Scientist: The target is a cystatin domain-containing protein from Durocryptodira: MSSMGGWSETLDATRKVQVIADEVKPQLEEKDKKPYPVFVAIKYRSQMVAGTNYLIKVSVSNSNDECVHLKVFQSLPHEKKGPSLTSYETGKTKNDPLEPF

The starting antibody Fv, numbered sequentially along each chain, is: VH: EVQLQESGPSLVKPSQTLSLTCSVTGDITDDDYWSWIRKFPGNKLEYMGYINFAGYTDYHPSLKSRISITRDTSKNQYYLQLNSVTTEDTATYYCASQDGEVWGAGTTVTVSS VL: DIVLTQSPATLSVTPGDSVSLSCRASQSVSSNLHWYQQKSHESPRLLIKYASTLMSGIPSRFSGSGSGTDFTLSINSVETEDFGMYFCQQSLLTIKTFGGGTKLEIK

Co-folded model of the target and the binder:
């Protein structure tokens, strides 16, 4: 449920969102200098631009509520580019709302 | 269209494990999430947890030490296990789609010695 | 945890009255707030999703409003089939929470 130009409500992650998260995972690991062996997308928001921006809440631990929030840009399909990690926030939990950043 | 039906025992003794099955029929999608919710005497609802298309689960914090949600995708069945029950677990148990649009009829479980 | 506080706990009304039910969240849920009706011996029924979107098949006398922390379910001209329990529920977080409910009963 998205408005044109605004951010959607917070939605449950889909298989497509998990694929996007997995595709930017190496970029996160490089920028954060840390491996993420647990990496499960659980919530997301989207924003229609020339392409799509995603905010993705990713669970990063099997033993606690630790999450990271990803901001990802996916260009239009005909441009044949993979998603790009725009920014991220660490130190989040499952209880932290997925707010635009 | 999707239909949900809960099944399992109506009476469980304290300290035992409550086991319930949610049977799902109809047009199931690859992105489906299935939730367990219970309604206590006194009309209070508690969201217990869910299982998603990839088998990822998450649970209410107060239940994490004793709850398990599992599945058998070949049967389209989703299972609730609640260990070490007490009389406080007496409730009507529902399975539902994550978006809350489809619910089973519910099954009432009494925990009593 | 996000706590949802519903008020009043009980509304006693005569058919034809118009009523408003309140749900207050302990922190902002944006518009991730939904309303359910549950009649005796029935499963909950989703009435309104995302604060204000009326579900298909739900009578137009039901409406929802609000965002953030303060939400209202309104019933214009209550009918006899409307008596029962009403719950709000937030879906902002992975584990959802329900309000304590408002009982709508005949006076």
């Amino acid at each position: 449920m998205s408005s044109m130009g605004g951010w959607s409500e917070t939605l449950d992650a889909t298989r497509k969102v998990q694929v996007i998260a997995d595709e930017v995972k190496p970029q996160l690991e490089e920028k954060d200098k840390k491996p993420y062996p647990v990496f499960v997308a659980i919530k997301y928001r989207s924003q229609m631009v020339a392409g799509t921006n995603y905010l993705i809440k990713v669970s990063v631990s099997n033993s606690n509520d630790e999450c990271v929030h990803l901001k990802v840009f996916q260009s239009l399909p005909h441009e044949k580019k993979g998603p790009s990690l725009t920014s991220y926030e660490t130190g989040k939990t499952k209880n932290d709302p997925l707010e635009p950043f | 269209e999707v239909q949900l039906q809960e099944s399992g025992p109506s009476l469980v003794k304290p300290s035992q494990t409550l086991s319930l099955t949610c049977s799902v029929t109809g047009d199931i999608t690859d992105d489906d999430y299935w939730s367990w919710i219970r309604k206590f005497p006194g009309n209070k609802l508690e969201y217990m947890g869910y299982i998603n298309f990839a088998g990822y689960t998450d649970y209410h914090p107060s239940l994490k030490s004793r709850i398990s949600i599992t599945r058998d995708t070949s049967k389209n069945q989703y299972y609730l296990q609640l260990n070490s029950v007490t009389t406080e677990d007496t409730a009507t148990y529902y399975c539902a789609s994550q978006d809350g649009e489809v619910w089973g009829a519910g099954t009432t479980v009494t925990v009593s010695s | 945890d996000i706590v949802l506080t519903q008020s009043p706990a009980t509304l006693s009304v005569t058919p034809g009255d118009s009523v408003s039910l309140s749900c207050r969240a302990s922190q902002s849920v944006s518009s991730n707030l939904h309303w359910y009706q549950q009649k005796s011996h029935e499963s909950p029924r989703l009435l309104i999703k995302y604060a204000s979107t009326l579900m298909s098949g739900i009578p137009s006398r039901f409406s929802g409003s609000g965002s953030g922390t303060d939400f209202t379910l309104s019933i214009n001209s209550v009918e006899t089939e409307d008596f029962g329990m009403y719950f709000c529920q937030q879906s902002l977080l992975t584990i959802k929470t329900f309000g304590g409910g408002t009982k709508l009963e005949i006076k």

All structures and binding outcomes here are computational estimates, not measurements.

For the first round, would you expect VH Asp31Tyr/VL Ser30Glu to loosen the binder's hold?

Colleague: No, the predicted hold tightens, making this the incumbent, the design we build on. In CDR-H1, Asp31 touches target Thr14 and hydrogen-bonds to the target's Arg15 backbone; Tyr31 bonds to that arginine through its own backbone. VH Asp30 lets go of the arginine while VH Asp32 gains a salt bridge to it. That may outweigh placing CDR-L1 Glu30 near the like-charged target Glu9.

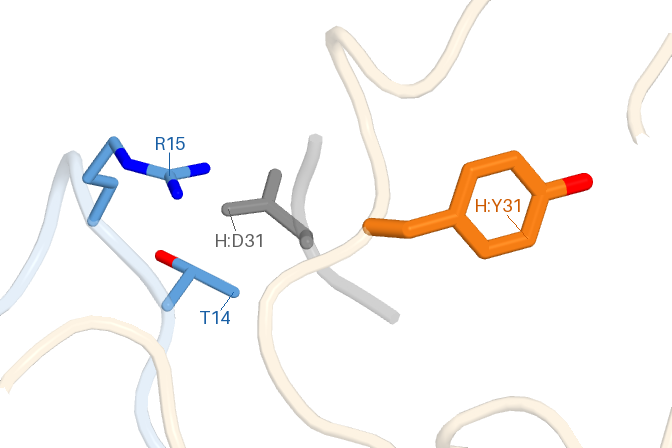
VH Asp31Tyr beside target Thr14 and Arg15, with the old side chain gray, the new orange and target residues blue. These views use one predicted model apiece and draw its polar contacts as dashes; the description keeps to bonds found in a majority of the models.

Scientist: Summarise the binding consequence of VH Tyr33Ser/VL Leu92Ile.

Colleague: Enhanced predicted binding, so both carry forward. CDR-H1 position 33 gives up its hydrogen bond to target Asp12, and CDR-L3 position 92 now only grazes target Thr10. However, VH Gln98 reaches target Asp12 and VH Phe53 meets target Ala13, so removing the ring may let neighbours settle.

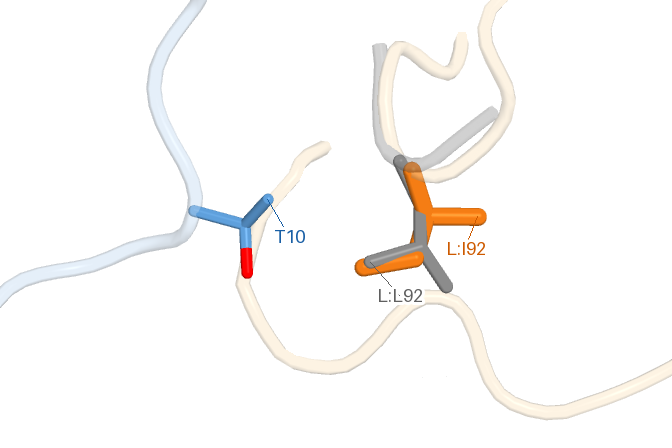
VL Leu92Ile beside target Thr10.

Scientist: VH Tyr56Asp/VL Tyr50Asn: keep or toss?

Colleague: Toss; predicted binding worsens greatly. CDR-H2 Tyr56 lies against target Val40, Ile42 and Ser59, and CDR-L2 Tyr50 against target Glu9 and Leu11. Small polar replacements probably suit these partly hydrophobic patches poorly, but the variant cannot be placed reliably, so its contacts are unknown.

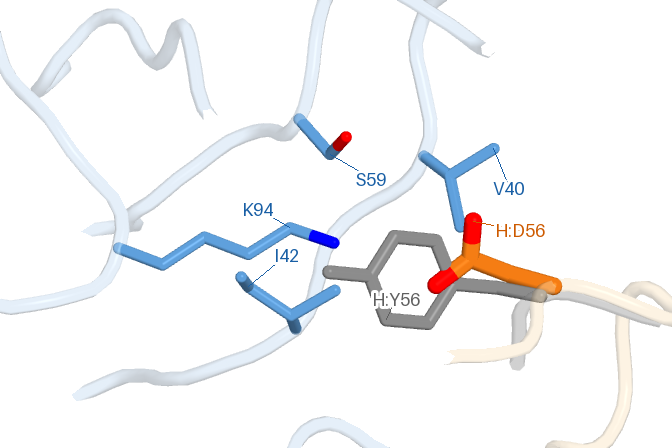
VH Tyr56Asp with target Val40, Ile42, Ser59 and Lys94.

Scientist: Would VH Asp32Met/VL Leu93Phe be a gain or a loss?

Colleague: A large predicted loss. Uncharged methionine in CDR-H1 forfeits the salt bridge to target Arg15 and finds no lasting partner. CDR-L3 Phe93 touches target Asn95 as leucine does, so suspicion falls more on the VH change.

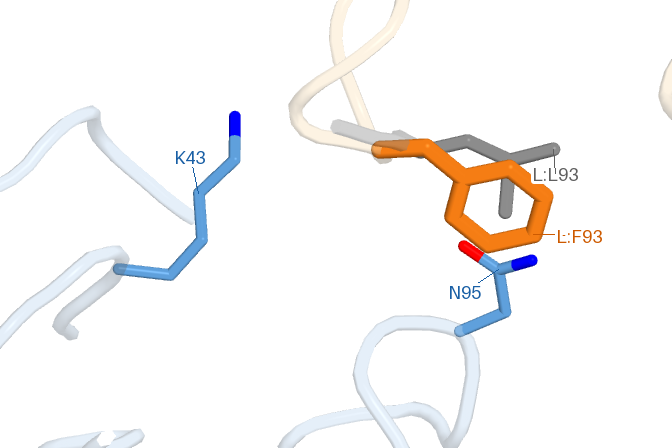
VL Leu93Phe with target Lys43 and Asn95.

Scientist: Does VH Asn52Thr/VL Leu93Trp hold on more tightly?

Colleague: Seemingly not; its modelled grip loosens sharply. CDR-H2 position 52 loses its faint contact with target Val40 and Ala41, and VH Phe53 leaves target Ala13. VL Trp93 still meets target Asn95. These small shifts hardly explain such a drop.

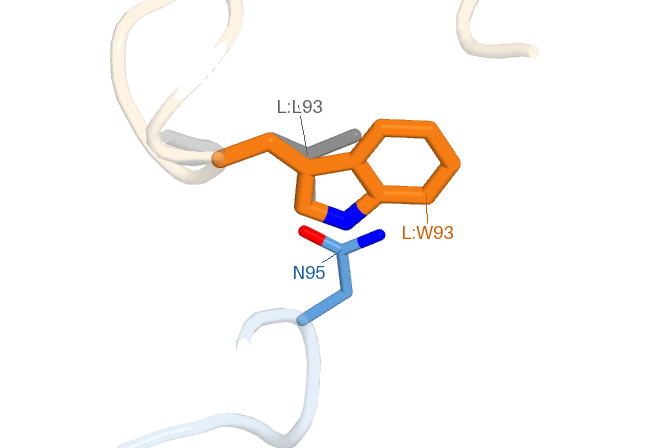
VL Leu93Trp beside target Asn95.

Scientist: Would you expect VH Asn52Ile/VL Ser31Leu to loosen the hold?

Colleague: Yes, it is predicted to loosen. VH Ile52 only brushes target Val40, while CDR-L1 Leu31 makes fuller contact with target Glu9, offering its charge nothing. VH Phe53 also loses target Ala13 and Thr14, which may contribute.

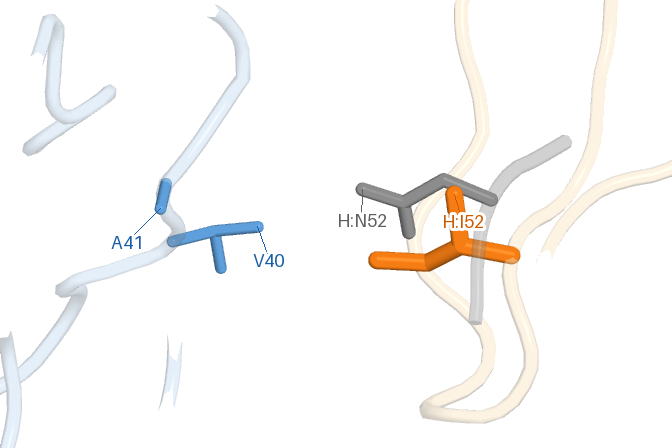
VH Asn52Ile with target Val40 and Ala41.

Scientist: What does VH Tyr31Asp/VL Ile92Leu do to binding?

Colleague: These reversions reduce predicted binding. VH Tyr31 has no stable contact in this incumbent, whereas aspartate engages target Thr14 and Arg15. Yet VH Asp32 loses its salt bridge, and VL position 92 stays marginal. Tyrosine may help indirectly, by influencing which loop residue faces the arginine.

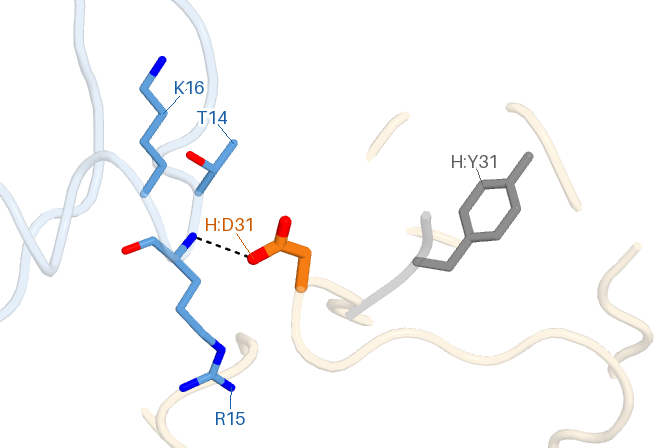
VH Tyr31Asp with target Thr14, Arg15 and Lys16, the old binder overlaid on the new pose.

Scientist: Is VH Gln98Asn/VL Lys96Arg a gain or a loss?

Colleague: A predicted gain, and the new incumbent. The shorter amide in CDR-H3 turns simple contact with target Asp12 into a hydrogen bond, while arginine in CDR-L3 preserves lysine's salt bridge to the same carboxylate. The pair plausibly satisfies that acid better, though neither change is isolated. VH Tyr31 also regains its backbone bond to target Arg15, and VH Ala54 meets target Val40.

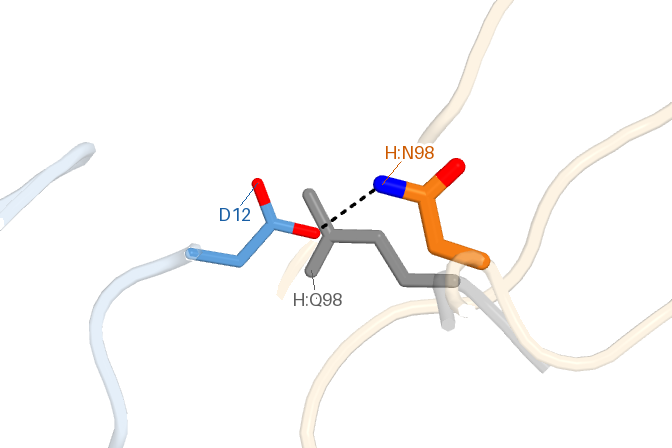
VH Gln98Asn beside target Asp12.

Scientist: Does VH Asp32Gly/VL Ile92Phe grip more tightly?

Colleague: Seemingly not; the computed grip is similar, so the incumbent stays. Glycine drops the salt bridge to target Arg15, but VL Phe92 reaches target Pro97, VH Ser33 meets target Asp12, and VH Asn52 bonds to the target's Ala41 backbone. These additions may compensate.

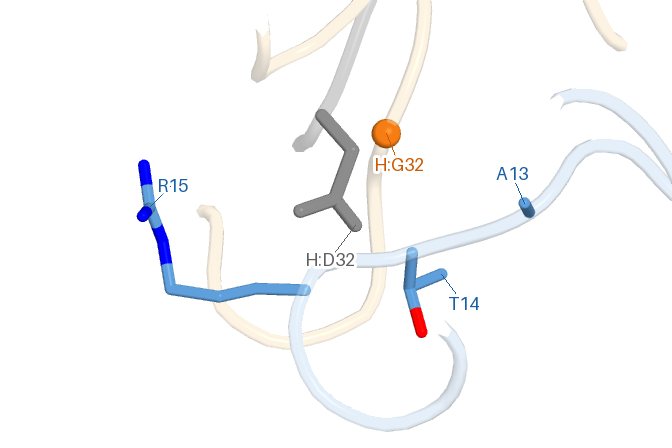
VH Asp32Gly with target Ala13, Thr14 and Arg15.

Scientist: Should VH Asp32Ser/VL Asn32Trp loosen the hold?

Colleague: Yes, severely, in the prediction. Serine only skims target Arg15, without a salt bridge. In CDR-L1, tryptophan rests on target Ser8 and Glu9 but sacrifices asparagine's hydrogen bond to the target's Thr10 backbone. Bulk seems a poor substitute for these polar pairings.

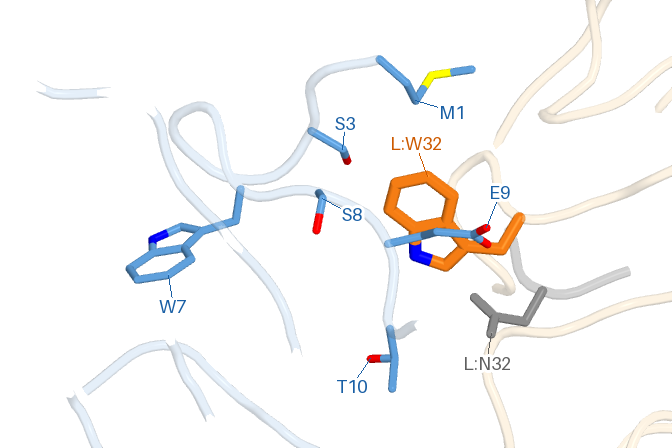
VL Asn32Trp with target Met1, Ser3, Trp7, Ser8, Glu9 and Thr10.

Scientist: Sum up the effect of VH Asp32Trp/Phe53Asn.

Colleague: Greatly reduced predicted binding. Tryptophan covers target Thr14, Arg15 and Gln18, the patch that CDR-H2 Phe53 covers in the incumbent, while VH Asn53 disengages. The salt bridge disappears, as does VH Asn98's bond to target Asp12, so a relocated ring apparently cannot cover the cost.

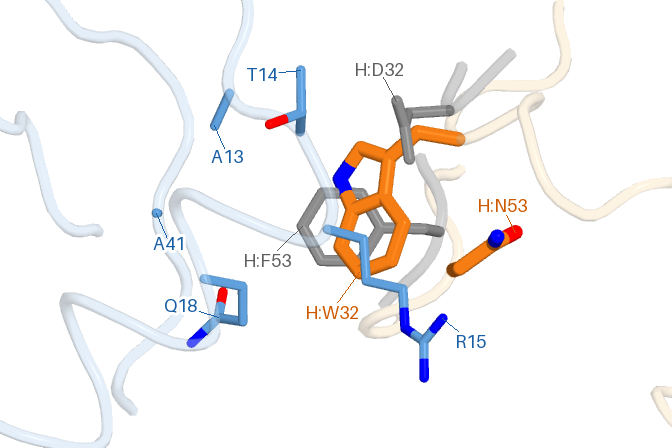
VH Asp32Trp/Phe53Asn with target Ala13, Thr14, Arg15, Gln18 and Ala41.

Scientist: VH Asp32Ile/VL Ile92Leu: keep or toss?

Colleague: Toss; computed binding worsens. VH Ile32 touches target Asp12 and Thr14, but its hydrocarbon side chain cannot reproduce aspartate's hydrogen bond and salt bridge with target Arg15. VL Leu92 merely grazes target Thr10 and Lys43, apparently offering little in return.

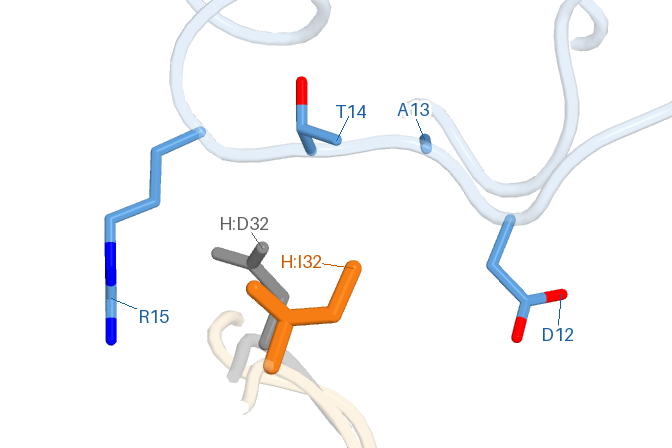
VH Asp32Ile with target Asp12, Ala13, Thr14 and Arg15.

Scientist: Would VH Ala54Ile/VL Leu93Val be a gain or a loss?

Colleague: A predicted loss. CDR-H2 position 54 still touches target Val40, and VL position 93 target Asn95. Despite some new contacts elsewhere, VH Tyr31 and Asn98 lose their hydrogen bonds, suggesting that the branched replacements shift the fit.

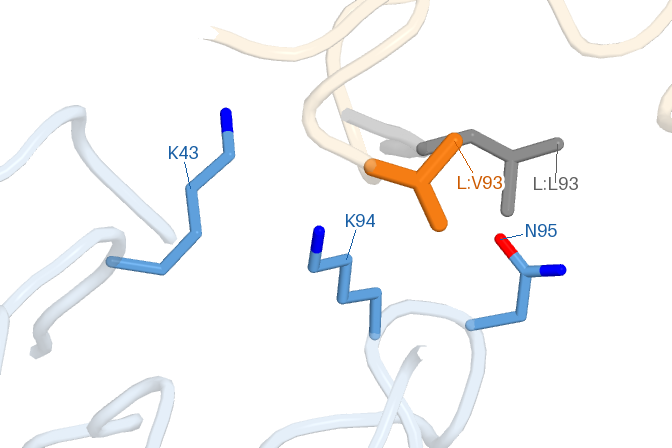
VL Leu93Val with target Lys43, Lys94 and Asn95.

Scientist: Does VH Tyr56Ile/VL Tyr50Leu hold the target more tightly?

Colleague: Seemingly not; the modelled grip is far weaker. VH Ile56 touches target Val40 instead of Ile42 and Ser59. VL Leu50 loses target Leu11 and scarcely reaches target Glu9. Hydrophobicity alone seems insufficient; one or both sites probably need a ring's reach.

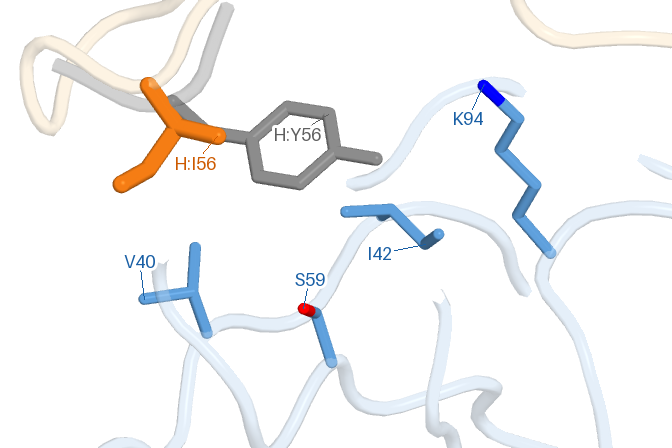
VH Tyr56Ile with target Val40, Ile42, Ser59 and Lys94.

Scientist: Would you expect VH Tyr56Phe/Asp58Tyr to loosen the hold?

Colleague: Yes, the predicted hold loosens greatly. Phenylalanine retains contact with target Ile42 and Ser59, but CDR-H2 Tyr58 leans on target Lys94 without aspartate's salt bridge. That lost charge is the likelier cause, although the hydroxyl at VH position 56 and VH Asn98's hydrogen bond go too.

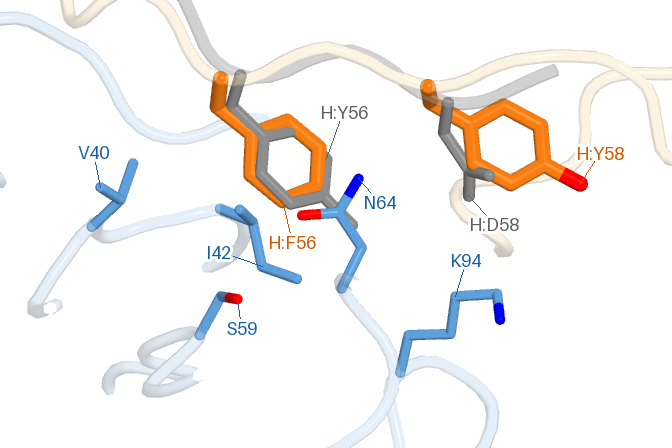
VH Tyr56Phe/Asp58Tyr with target Val40, Ile42, Ser59, Asn64 and Lys94.

Scientist: Summarise the consequence of VH Asp32Gly/VL Asn32Leu.

Colleague: Reduced predicted binding. Glycine again abandons target Arg15, and leucine trades the bond to the target's Thr10 backbone for contact with target Glu9. The same glycine is tolerated alongside VL Phe92, so its partner change appears to matter.

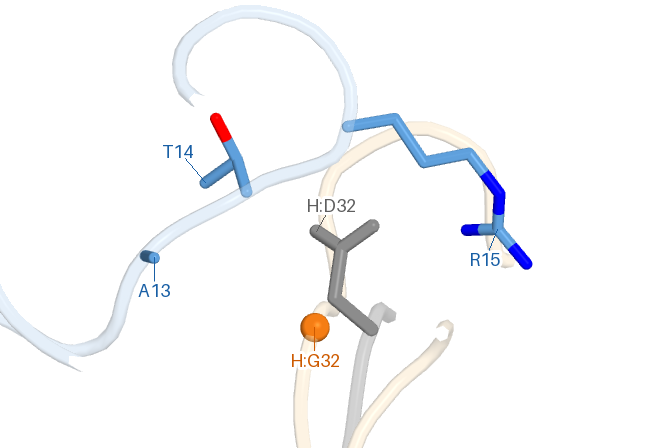
VH Asp32Gly with target Ala13, Thr14 and Arg15.

Scientist: VH Asn98Ser/VL Thr94Tyr: keep or toss?

Colleague: Toss; expected binding falls steeply. Serine seems too short to keep the hydrogen bond to target Asp12. CDR-L3 position 94 switches from target Lys94 to Ile42, and VL Arg96 ends up near target Lys43, a possible repulsion.

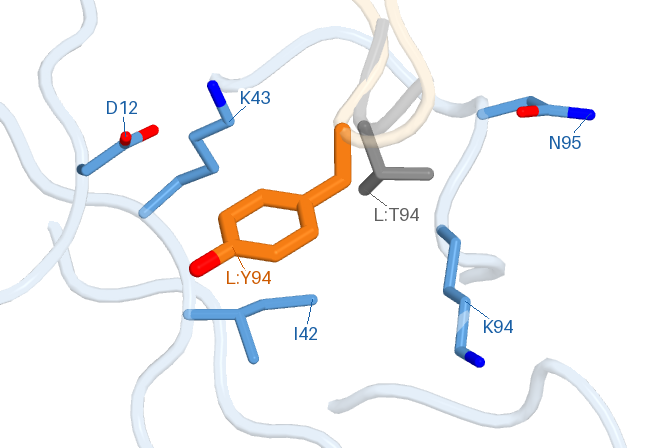
VL Thr94Tyr with target Asp12, Ile42, Lys43, Lys94 and Asn95.

Scientist: Is VH Tyr31Phe/VL Leu93Phe a gain or a loss?

Colleague: Neither, by prediction, so the incumbent stays. VH Phe31 keeps the backbone bond to target Arg15, which needs no hydroxyl, and VL Phe93 keeps target Asn95. This tolerance suggests that VH Asp32Met drives the loss in its earlier pairing with VL Leu93Phe.

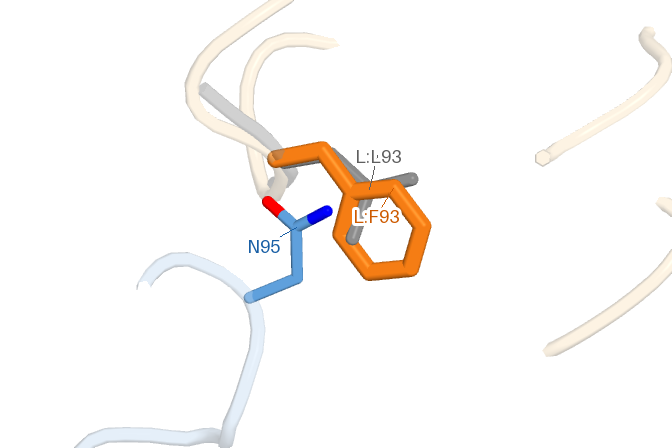
VL Leu93Phe beside target Asn95.

Scientist: Which design comes out best overall?

Colleague: The one carrying VH Asp31Tyr/Tyr33Ser/Gln98Asn and VL Ser30Glu/Leu92Ile/Lys96Arg, predicted to bind far better than the start: VH: EVQLQESGPSLVKPSQTLSLTCSVTGDITDYDSWSWIRKFPGNKLEYMGYINFAGYTDYHPSLKSRISITRDTSKNQYYLQLNSVTTEDTATYYCASNDGEVWGAGTTVTVSS VL: DIVLTQSPATLSVTPGDSVSLSCRASQSVESNLHWYQQKSHESPRLLIKYASTLMSGIPSRFSGSGSGTDFTLSINSVETEDFGMYFCQQSILTIRTFGGGTKLEIK

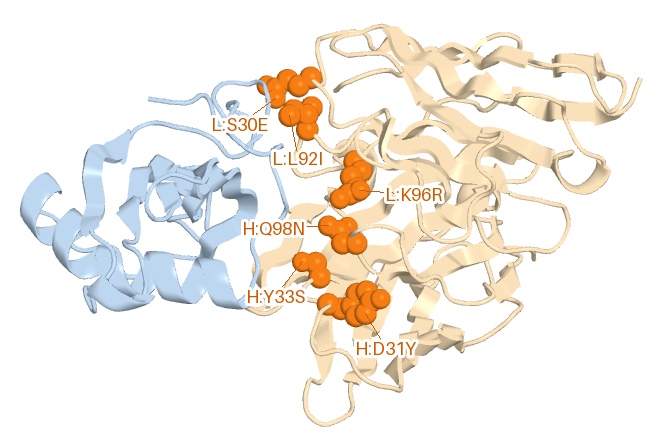
The final complex, with the target pale blue, the binder pale orange and side chains that differ from the start as orange spheres.

Scientist: What does this target want from a binder?

Colleague: The predictions favour complementary charges: VH Asp32 for target Arg15, VH Asp58 for target Lys94, and VL Arg96, with a hydrogen bond from VH Asn98, for target Asp12. They also favour aromatic packing: VH Phe53 on target Thr14, Arg15 and Gln18, VH Tyr56 on the target's strand residues Ile42 and Ser59, and VL Tyr50 on its loop residues Glu9 and Leu11. The small amide of VL Asn32 suits that loop's backbone.

VH position 31 appears to accept tyrosine or phenylalanine, and VL position 93 leucine or phenylalanine. The predictions discourage replacing the packing rings with smaller side chains, or trading polar pairings for bulk, although losing the VH Asp32 bridge can apparently be offset. Because the changes come in pairs, these single-position preferences remain inferences.